A histidine, whose ring can both pack against carbon and form hydrogen bonds, stands among leucines and an alanine on a helix of the target, a toxin from a Gammaproteobacteria bacterium. The binder is a 94-residue minibinder whose starting version has no dependable predicted position on the toxin. Every structure here, like every gain, loss or tie, is computed rather than measured.

Target sequence: MPSYRLSPEAKKELLTIHAHTQYKWGIQQAQKYIDALEKKCEQLARSPHIGRERPEIKTGYRSITEGKHVIFYRVGDSGIEILRVLHGRMDIEHRMEQL

Starting binder: QRRYFLNPKQQKKLKKAAKDVLSFSLTIDDNDITFAVLRRKGGKLSLKSKTAKNVPKSKRKPALKKLVRKIAKKFKLNEAFVELLEEIVDELLD

The two are predicted to dock like this:
């Protein structure tokens, strides 16, 4: 069974996304959006190469967009690791350097 | 708006108490407090939250502890995990 794990940063970012979405659009929308992000992560675990390679950030990093966020991940020995979940308008190269 | 997340020491305690819970957060926005739990059960992520609205500062601890217990019942989390969360609430709101 293909699997994914969340980095500590990605866990914090998902909680922040939920809190922000709930504040702006209510709890039902927040749950719906988190469900979409989770579903995309499951898709990546089954088909890890569907995301774009991001060698300008680091060799082996990949990304894919879901809604307003970009999911950064890498393929590991026994599945994928979700590294970050960042808003698409952020300075991504700066934020990824802090890994 | 103020958000609070687990530190690494608290993460380690959480893993021992409840493997299914990946993290939680506290958000305080004016007089509203929100407690959220990120969980993985059966391979599926689940994020549940509860908000207590219009809570004066003097009532934040008991209100947040009530939210913790409501979510713990919904996720069927054991008492040791609930006690860990309540200790963290006491530390955060001192």
């Amino acid at each position: 069974m293909p699997s994914y794990r969340l980095s500590p940063e990605a866990k914090k970012e998902l909680l922040t996304i939920h809190a922000h979405t709930q504040y702006k659009w209510g709890i039902q929308q927040a749950q719906k959006y988190i469900d979409a992000l989770e579903k995309k992560c499951e898709q990546l675990a089954r088909s890890p190469h569907i995301g774009r390679e991001r060698p300008e950030i680091k060799t082996g990093y990949r990304s894919i967009t879901e809604g307003k966020h970009v999911i950064f991940y890498r393929v590991g020995d026994s599945g994928i690791e979700i590294l970050r979940v960042l808003h698409g308008r952020m300075d991504i190269e700066h934020r990824m350097e802090q890994l | 708006q103020r958000r609070y997340f687990l530190n690494p020491k608290q993460q380690k305690k959480l893993k021992k108490a409840a493997k299914d819970v990946l993290s939680f957060s506290l958000t305080i926005d004016d007089n509203d407090i929100t407690f959220a739990v990120l969980r993985r059960k059966g391979g599926k992520l689940s994020l549940k939250s509860k908000t207590a609205k219009n809570v004066p500062k003097s009532k934040r601890k008991p209100a947040l502890k009530k939210l913790v217990r409501k979510i713990a019942k919904k996720f069927k989390l054991n008492e040791a995990f609930v006690e860990l969360l309540e200790e963290i609430v006491d530390e955060l709101l001192d």

Mutations are always in the binder, and each variant is built on the best design so far and compared with it.

Q: Is the D29→N + T51→I variant predicted to be a poorer binder than the starting design?

A: No, a better one, and both mutations carry forward. The binder now settles into place, with N29 on its second strand against target Y23 and I51 on its fourth against target Q22. Losing a charge or gaining a hydrophobic side chain could each help here.

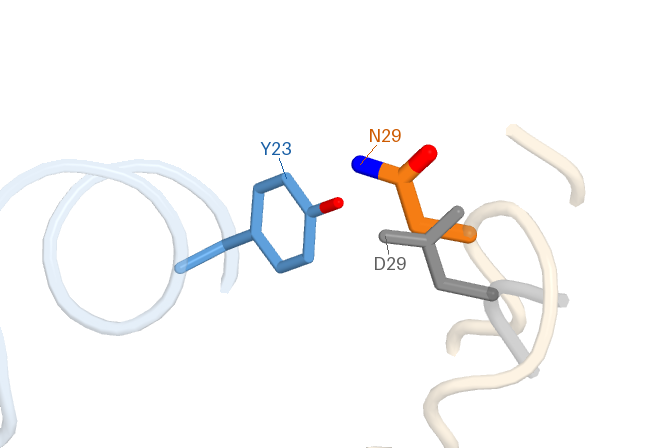
D29→N beside target Y23, with the old side chain in gray, the new one in orange and the target in blue. Only one of the repeated predictions is pictured each time, with dashes for its possible hydrogen bonds; the text goes by what most predictions agree on, which may be fewer bonds.

Q: I'm tempted to drop F5→M + T34→D + L47→F. Would that mean missing a better predicted binder?

A: No, drop it; predicted binding declines sharply, and the placement becomes uncertain. Loop residue F5 had rested on target K12, third-strand T34 had grazed target A19 and Q22, and fourth-strand L47 had packed against target L15, H18 and I34. A rigid ring may fit poorly in leucine's place, though any of the three could be responsible.

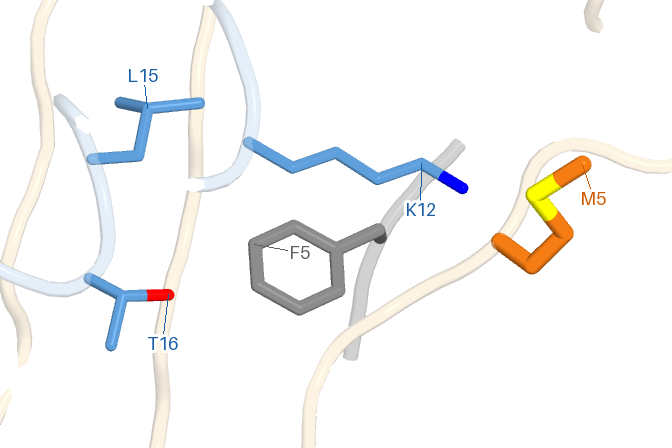
F5→M near target K12, L15 and T16, laid onto the earlier pose.

Q: Consider Q1→E + F24→M + A36→V. Does it raise, lower or preserve predicted binding?

A: It raises it greatly, and all three are kept. On the third strand, A36 only brushed target L15, whereas V36 packs against target L15, H18 and A19, plausibly filling a gap. Binder D32 gains a hydrogen bond to target Y23, and binder T34 settles on target A19. Loop position 1 still lacks a steady contact, and second-strand position 24 still only skims target L15.

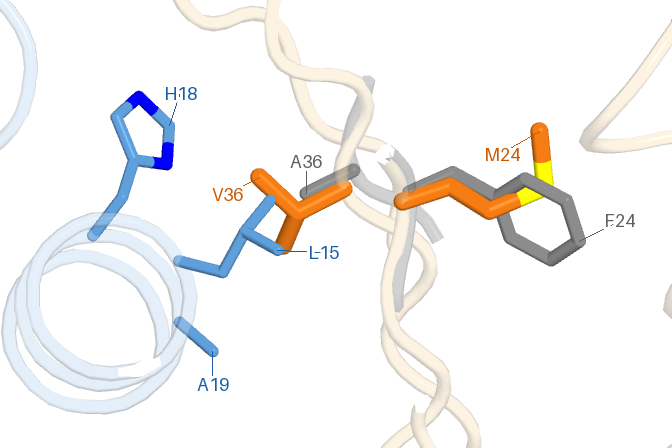
A36→V and F24→M with target L15, H18 and A19.

Q: Is L22→E + V36→A + I51→V expected to bind more poorly than the best design so far?

A: Yes, far more poorly. Second-strand E22 keeps leucine's packing on target K11 and adds a salt bridge to it, but A36 retreats to a faint touch on target L15, and V51 holds target Q22 while losing Y23. The hydrogen bond from binder D32 to target Y23 goes too, as does binder R40's packing on target Y4. The new charge pair seems unable to repay these losses.

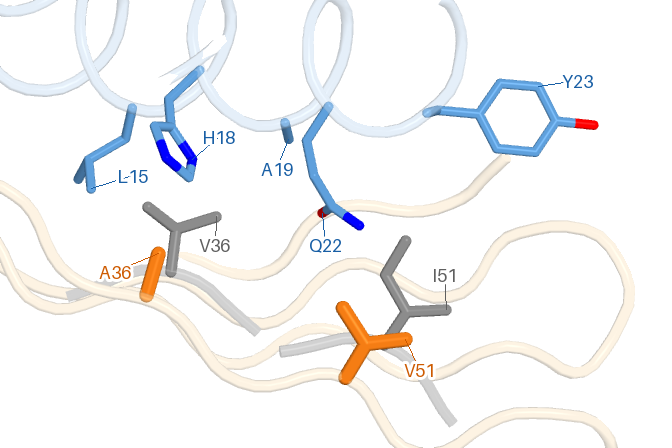
V36→A and I51→V with target L15, H18, A19, Q22 and Y23.

Q: Would dropping F5→I + L38→F + L47→G cost me a better predicted binder?

A: No, modelled binding falls steeply, with no reliable arrangement left. All three original residues touched target L15, with third-strand L38 also on target K11 and L47 also on target L14, H18 and I34. Glycine offers no side chain to cover that patch and tends to destabilize strands.

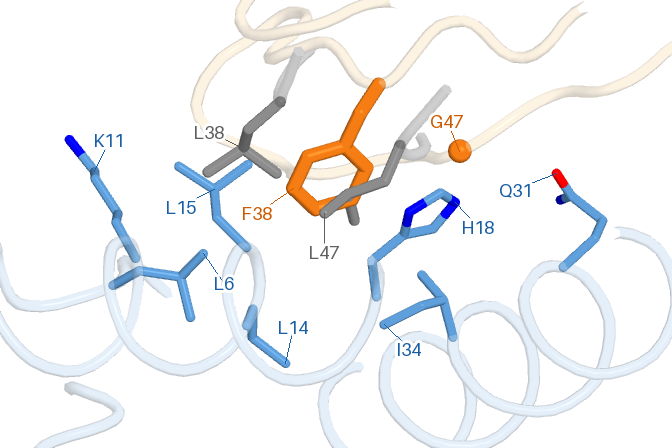
L47→G and L38→F with target residues including K11, L14, L15, H18 and I34.

Q: Consider S25→G + L38→Q + R39→V. Does predicted binding rise, fall or hold?

A: It falls a long way, and the binder has no clear position. Second-strand S25 and L38 both lay against target L15, while third-strand R39 had no lasting contact. Glutamine's polar amide may be a poor partner for the carbon surfaces that L38 covered.

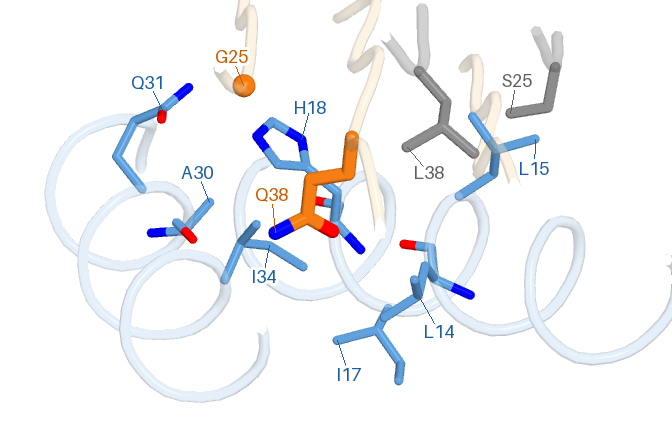
L38→Q and S25→G near target L14, L15, H18 and I34, laid onto the earlier pose.

Q: Is V36→I + L47→N a poorer binder in the model?

A: Yes, much poorer. I36 keeps valine's partners. N47 touches and hydrogen-bonds to target H18 but gives up target L14, L15 and I34. Binder D32 also leaves target Y23, and binder T34 leaves target A19. The likely lesson is that a hydrogen bond cannot replace broad hydrophobic packing here.

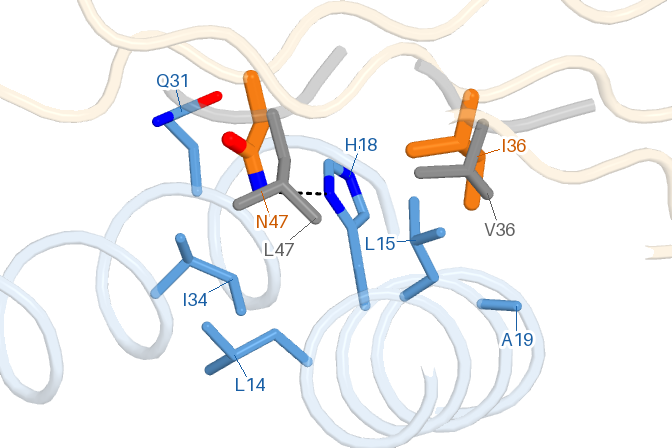
L47→N and V36→I with target L14, L15, H18, A19, Q31 and I34.

Q: I'm tempted to set aside V37→A + L38→Q + L47→A. Am I missing a better predicted binder?

A: No, computed binding drops heavily and the docking becomes doubtful. Third-strand V37 merely grazed target L15, but both leucines packed against it. Alanine is probably too short to reach the surface L47 covered, and position 38 turns polar at the same time.

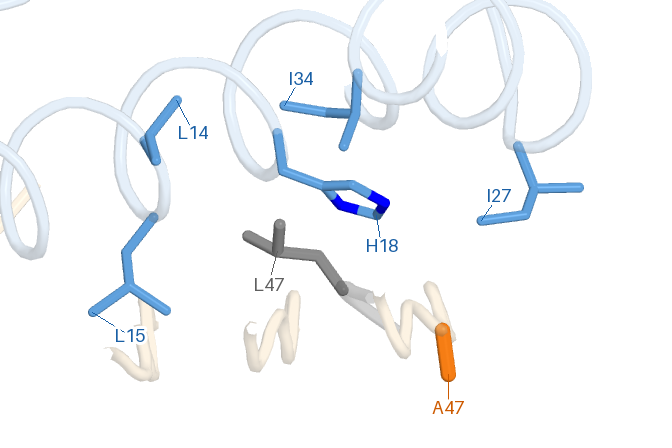
L47→A near target L14, L15, H18, I27 and I34, laid onto the earlier pose.

Q: Consider F5→W + L45→W + S49→Y. Does it raise, lower or preserve expected binding?

A: It lowers it greatly, leaving no trustworthy pose. On the fourth strand, L45 had packed on target L6 and E38, and S49 had hydrogen-bonded to target H18 and Q22. With F5 growing too, large rings may crowd places that suited smaller side chains.

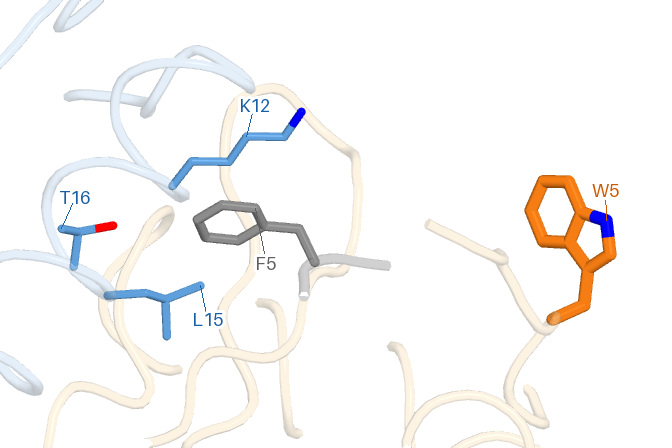
F5→W near target K12, L15 and T16, laid onto the earlier pose.

Q: Is V36→Y + I51→Y predicted to be poorer than the best design so far?

A: Yes, by a wide margin, and its placement is unresolved. V36 had fitted against target L15, H18 and A19, and I51 against target Q22 and Y23. Tyrosines are much longer and could hold the binder's strands away from the helix.

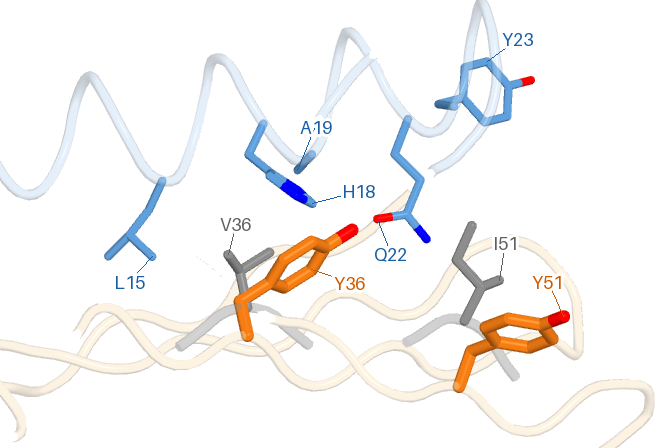
V36→Y and I51→Y with target L15, H18, A19, Q22 and Y23.

Q: If I discard E1→D + V36→I + R40→Q, do I lose a better predicted binder?

A: No, predicted binding is far weaker, with no settled pose. E1 had no steady partner, but third-strand R40 packed on target Y4 and hydrogen-bonded to its backbone, which the shorter glutamine may not reach. Isoleucine at 36 has now appeared in two losing variants, though never alone.

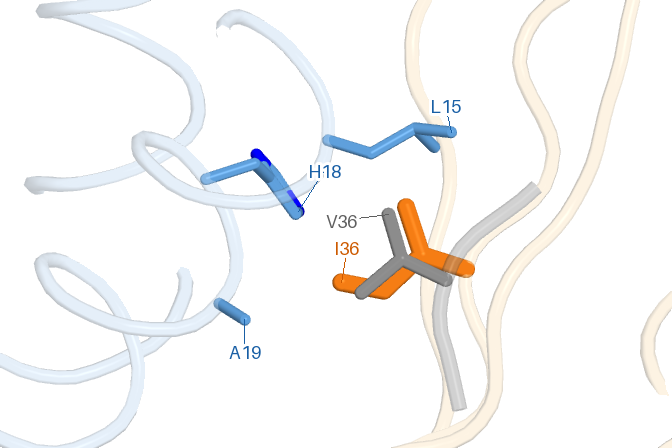
V36→I with target L15, H18 and A19.

Q: Consider E1→L + L38→K + K44→D. What happens to modelled binding?

A: It drops sharply, and the model cannot place the binder with confidence. Fourth-strand K44 had formed a salt bridge with target E38, which aspartate would repel. Lysine at 38 likewise puts a positive charge where leucine lay against target K11 and L15. Either mismatch could matter.

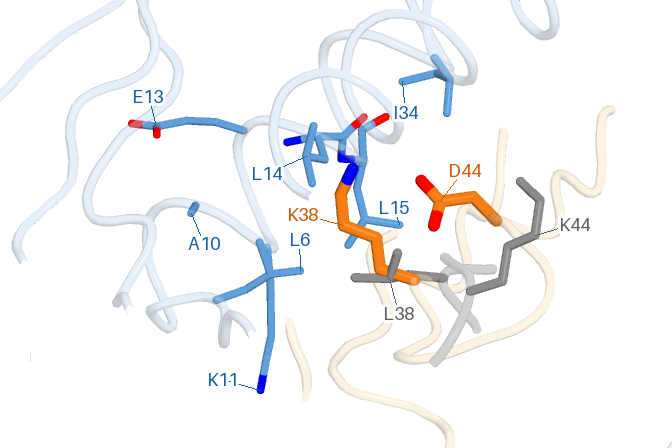
L38→K and K44→D near target L6, K11, L14 and L15, laid onto the earlier pose.

Q: Is R40→F + L45→V + I51→L expected to be a poorer binder?

A: Yes, far poorer, with no convincing position on the target. Phenylalanine's side chain cannot hydrogen-bond to the backbone of target Y4, and valine has less reach toward target L6 and E38. Leucine changes the branching beside target Q22 and Y23, so shape may count as well.

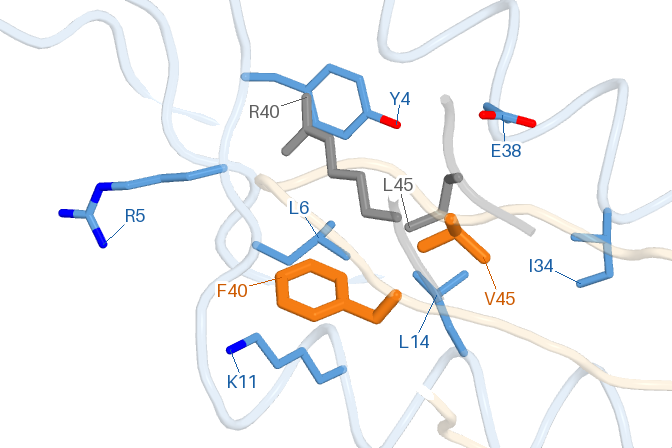
L45→V and R40→F with target residues including Y4, L6 and E38.

Q: I'm tempted to drop S23→G + S49→N. Would a better predicted binder go with it?

A: No, predicted binding declines greatly and the pose becomes unreliable. Second-strand S23 hardly reached target L15, but glycine could loosen that strand. Asparagine remains polar, yet its amide may not reproduce serine's hydrogen bonds to target H18 and Q22.

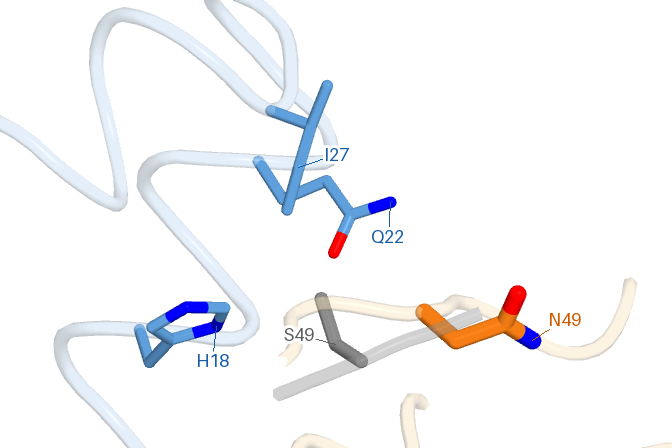
S49→N near target H18, Q22 and I27, laid onto the earlier pose.

Q: Consider E1→T + F5→I + V36→T. Does computed binding go up, go down or stay level?

A: It goes far down, and no firm arrangement emerges. Isoleucine removes the flat ring that lay on target K12 and L15. Threonine at 36 keeps valine's shape but brings a hydroxyl toward target L15 and A19, where it may lack a partner.

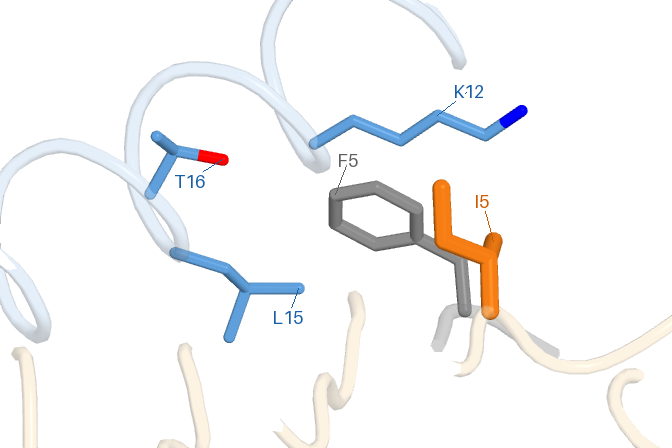
F5→I near target K12, L15 and T16, laid onto the earlier pose.

Q: Is E1→T + S23→I + R40→W predicted to bind more poorly?

A: Yes, much more poorly, and where it sits is unclear. E1 and S23 had little contact to lose, which casts suspicion on replacing the flexible arginine at target Y4 with a bulky ring. Effects on the binder's own fold remain possible.

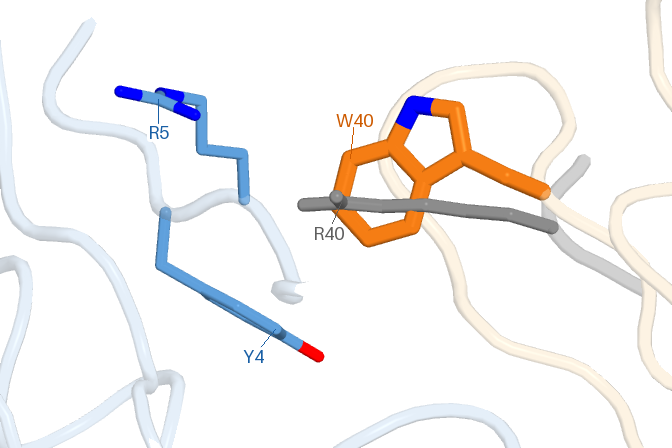
R40→W with target Y4 and R5.

Q: Would leaving out F5→Y + D32→E + L47→K mean overlooking a better predicted binder?

A: No, expected binding falls steeply, without a dependable pose. Tyrosine adds a hydroxyl near target K12 and L15, and glutamate lengthens the third-strand side chain that hydrogen-bonded to target Y23. The harshest change is probably lysine's charge against target L14, L15 and I34.

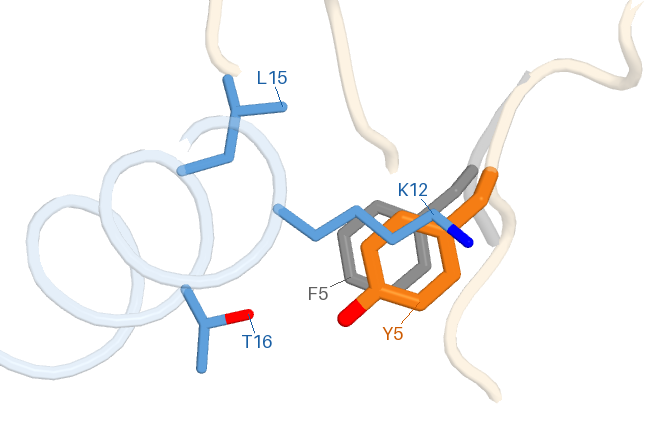
F5→Y near target K12, L15 and T16, laid onto the earlier pose.

Q: Consider S25→G + T27→F + S49→T. Does it raise, lower or preserve predicted binding?

A: It raises it, and all three carry forward. On the second strand, T27 only brushed target A19, whereas F27 packs on target T16 and A19; G25 eases off target L15. T49 keeps the hydrogen bond to target H18, packs on target A19 and Q22, and now bonds to Q22 through backbone. Threonine plausibly suits this spot by retaining a hydroxyl while adding a methyl, though the credit cannot be divided.

Elsewhere, binder E1 reaches target H20, and binder L45 and L47 gain backbone hydrogen bonds to target E38 and H18, respectively. Binder R3, N29 and V36 lose their respective contacts with target T16, Y23 and H18.

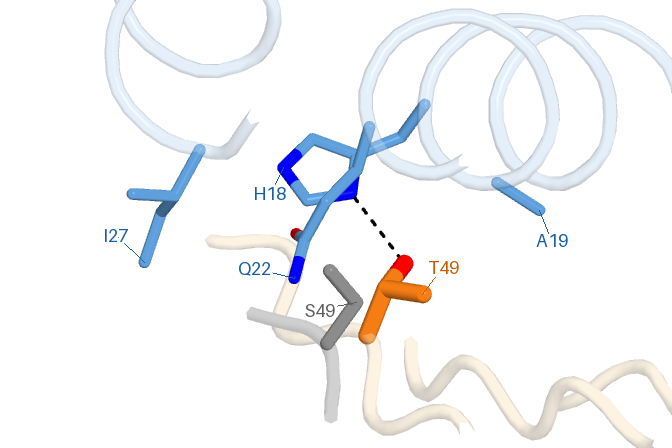
S49→T with target H18, A19, Q22 and I27.

Q: Is L22→Q + K48→A a poorer predicted binder than the best design so far?

A: No, it is about equivalent, and neither mutation is kept. Q22 packs on target K11 as leucine did, and fourth-strand position 48 only grazes target H18 either way. Nearby, binder L38 and L47 pick up target L14 and binder K44 pairs with target E38, while binder L45 loses target L6. Both mutated positions appear to tolerate these changes.

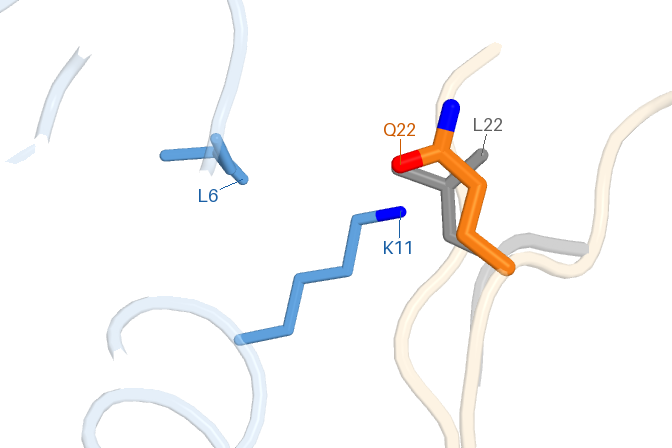
L22→Q with target L6 and K11.

The best design overall carries Q1→E + F24→M + S25→G + T27→F + D29→N + A36→V + S49→T + T51→I. It is predicted to bind far better than the start, with a confidently modelled interface.

Final binder: ERRYFLNPKQQKKLKKAAKDVLSMGLFINDNDITFVVLRRKGGKLSLKTKIAKNVPKSKRKPALKKLVRKIAKKFKLNEAFVELLEEIVDELLD

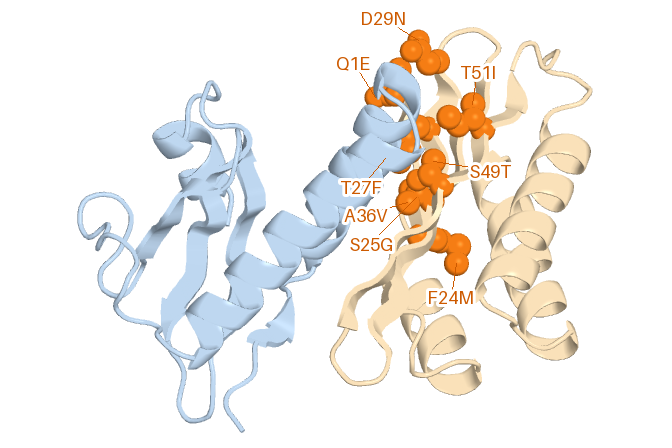
The whole final complex, with the target pale blue, the binder pale orange and side chains that differ from the start as orange spheres.

The predictions favor a hydrophobic cover over target L15 and its neighbors, made of binder F5, V36, L38 and L47, with L47 also reaching target H18 and I34. Around it they favor aliphatic L45 on target L6 and E38, aromatic F27 on target T16 and A19, and branched I51 on target Q22 and Y23.

The favored polar contacts are a small hydroxyl-bearing side chain at binder 49 for target H18, binder D32 for target Y23, binder R40 for the backbone of target Y4, and binder E1 for target H20. A positive charge at binder 44 suits the acidic stretch around target E38 and E42, pairing with E42 in the final model.

Since mutations always came in groups, the cautions are inferences. The predictions argue against shrinking the central hydrophobic side chains or making them polar, against large rings at binder 36, 38, 45, 47, 49 and 51, and against trading broad packing for an extra hydrogen bond or salt bridge.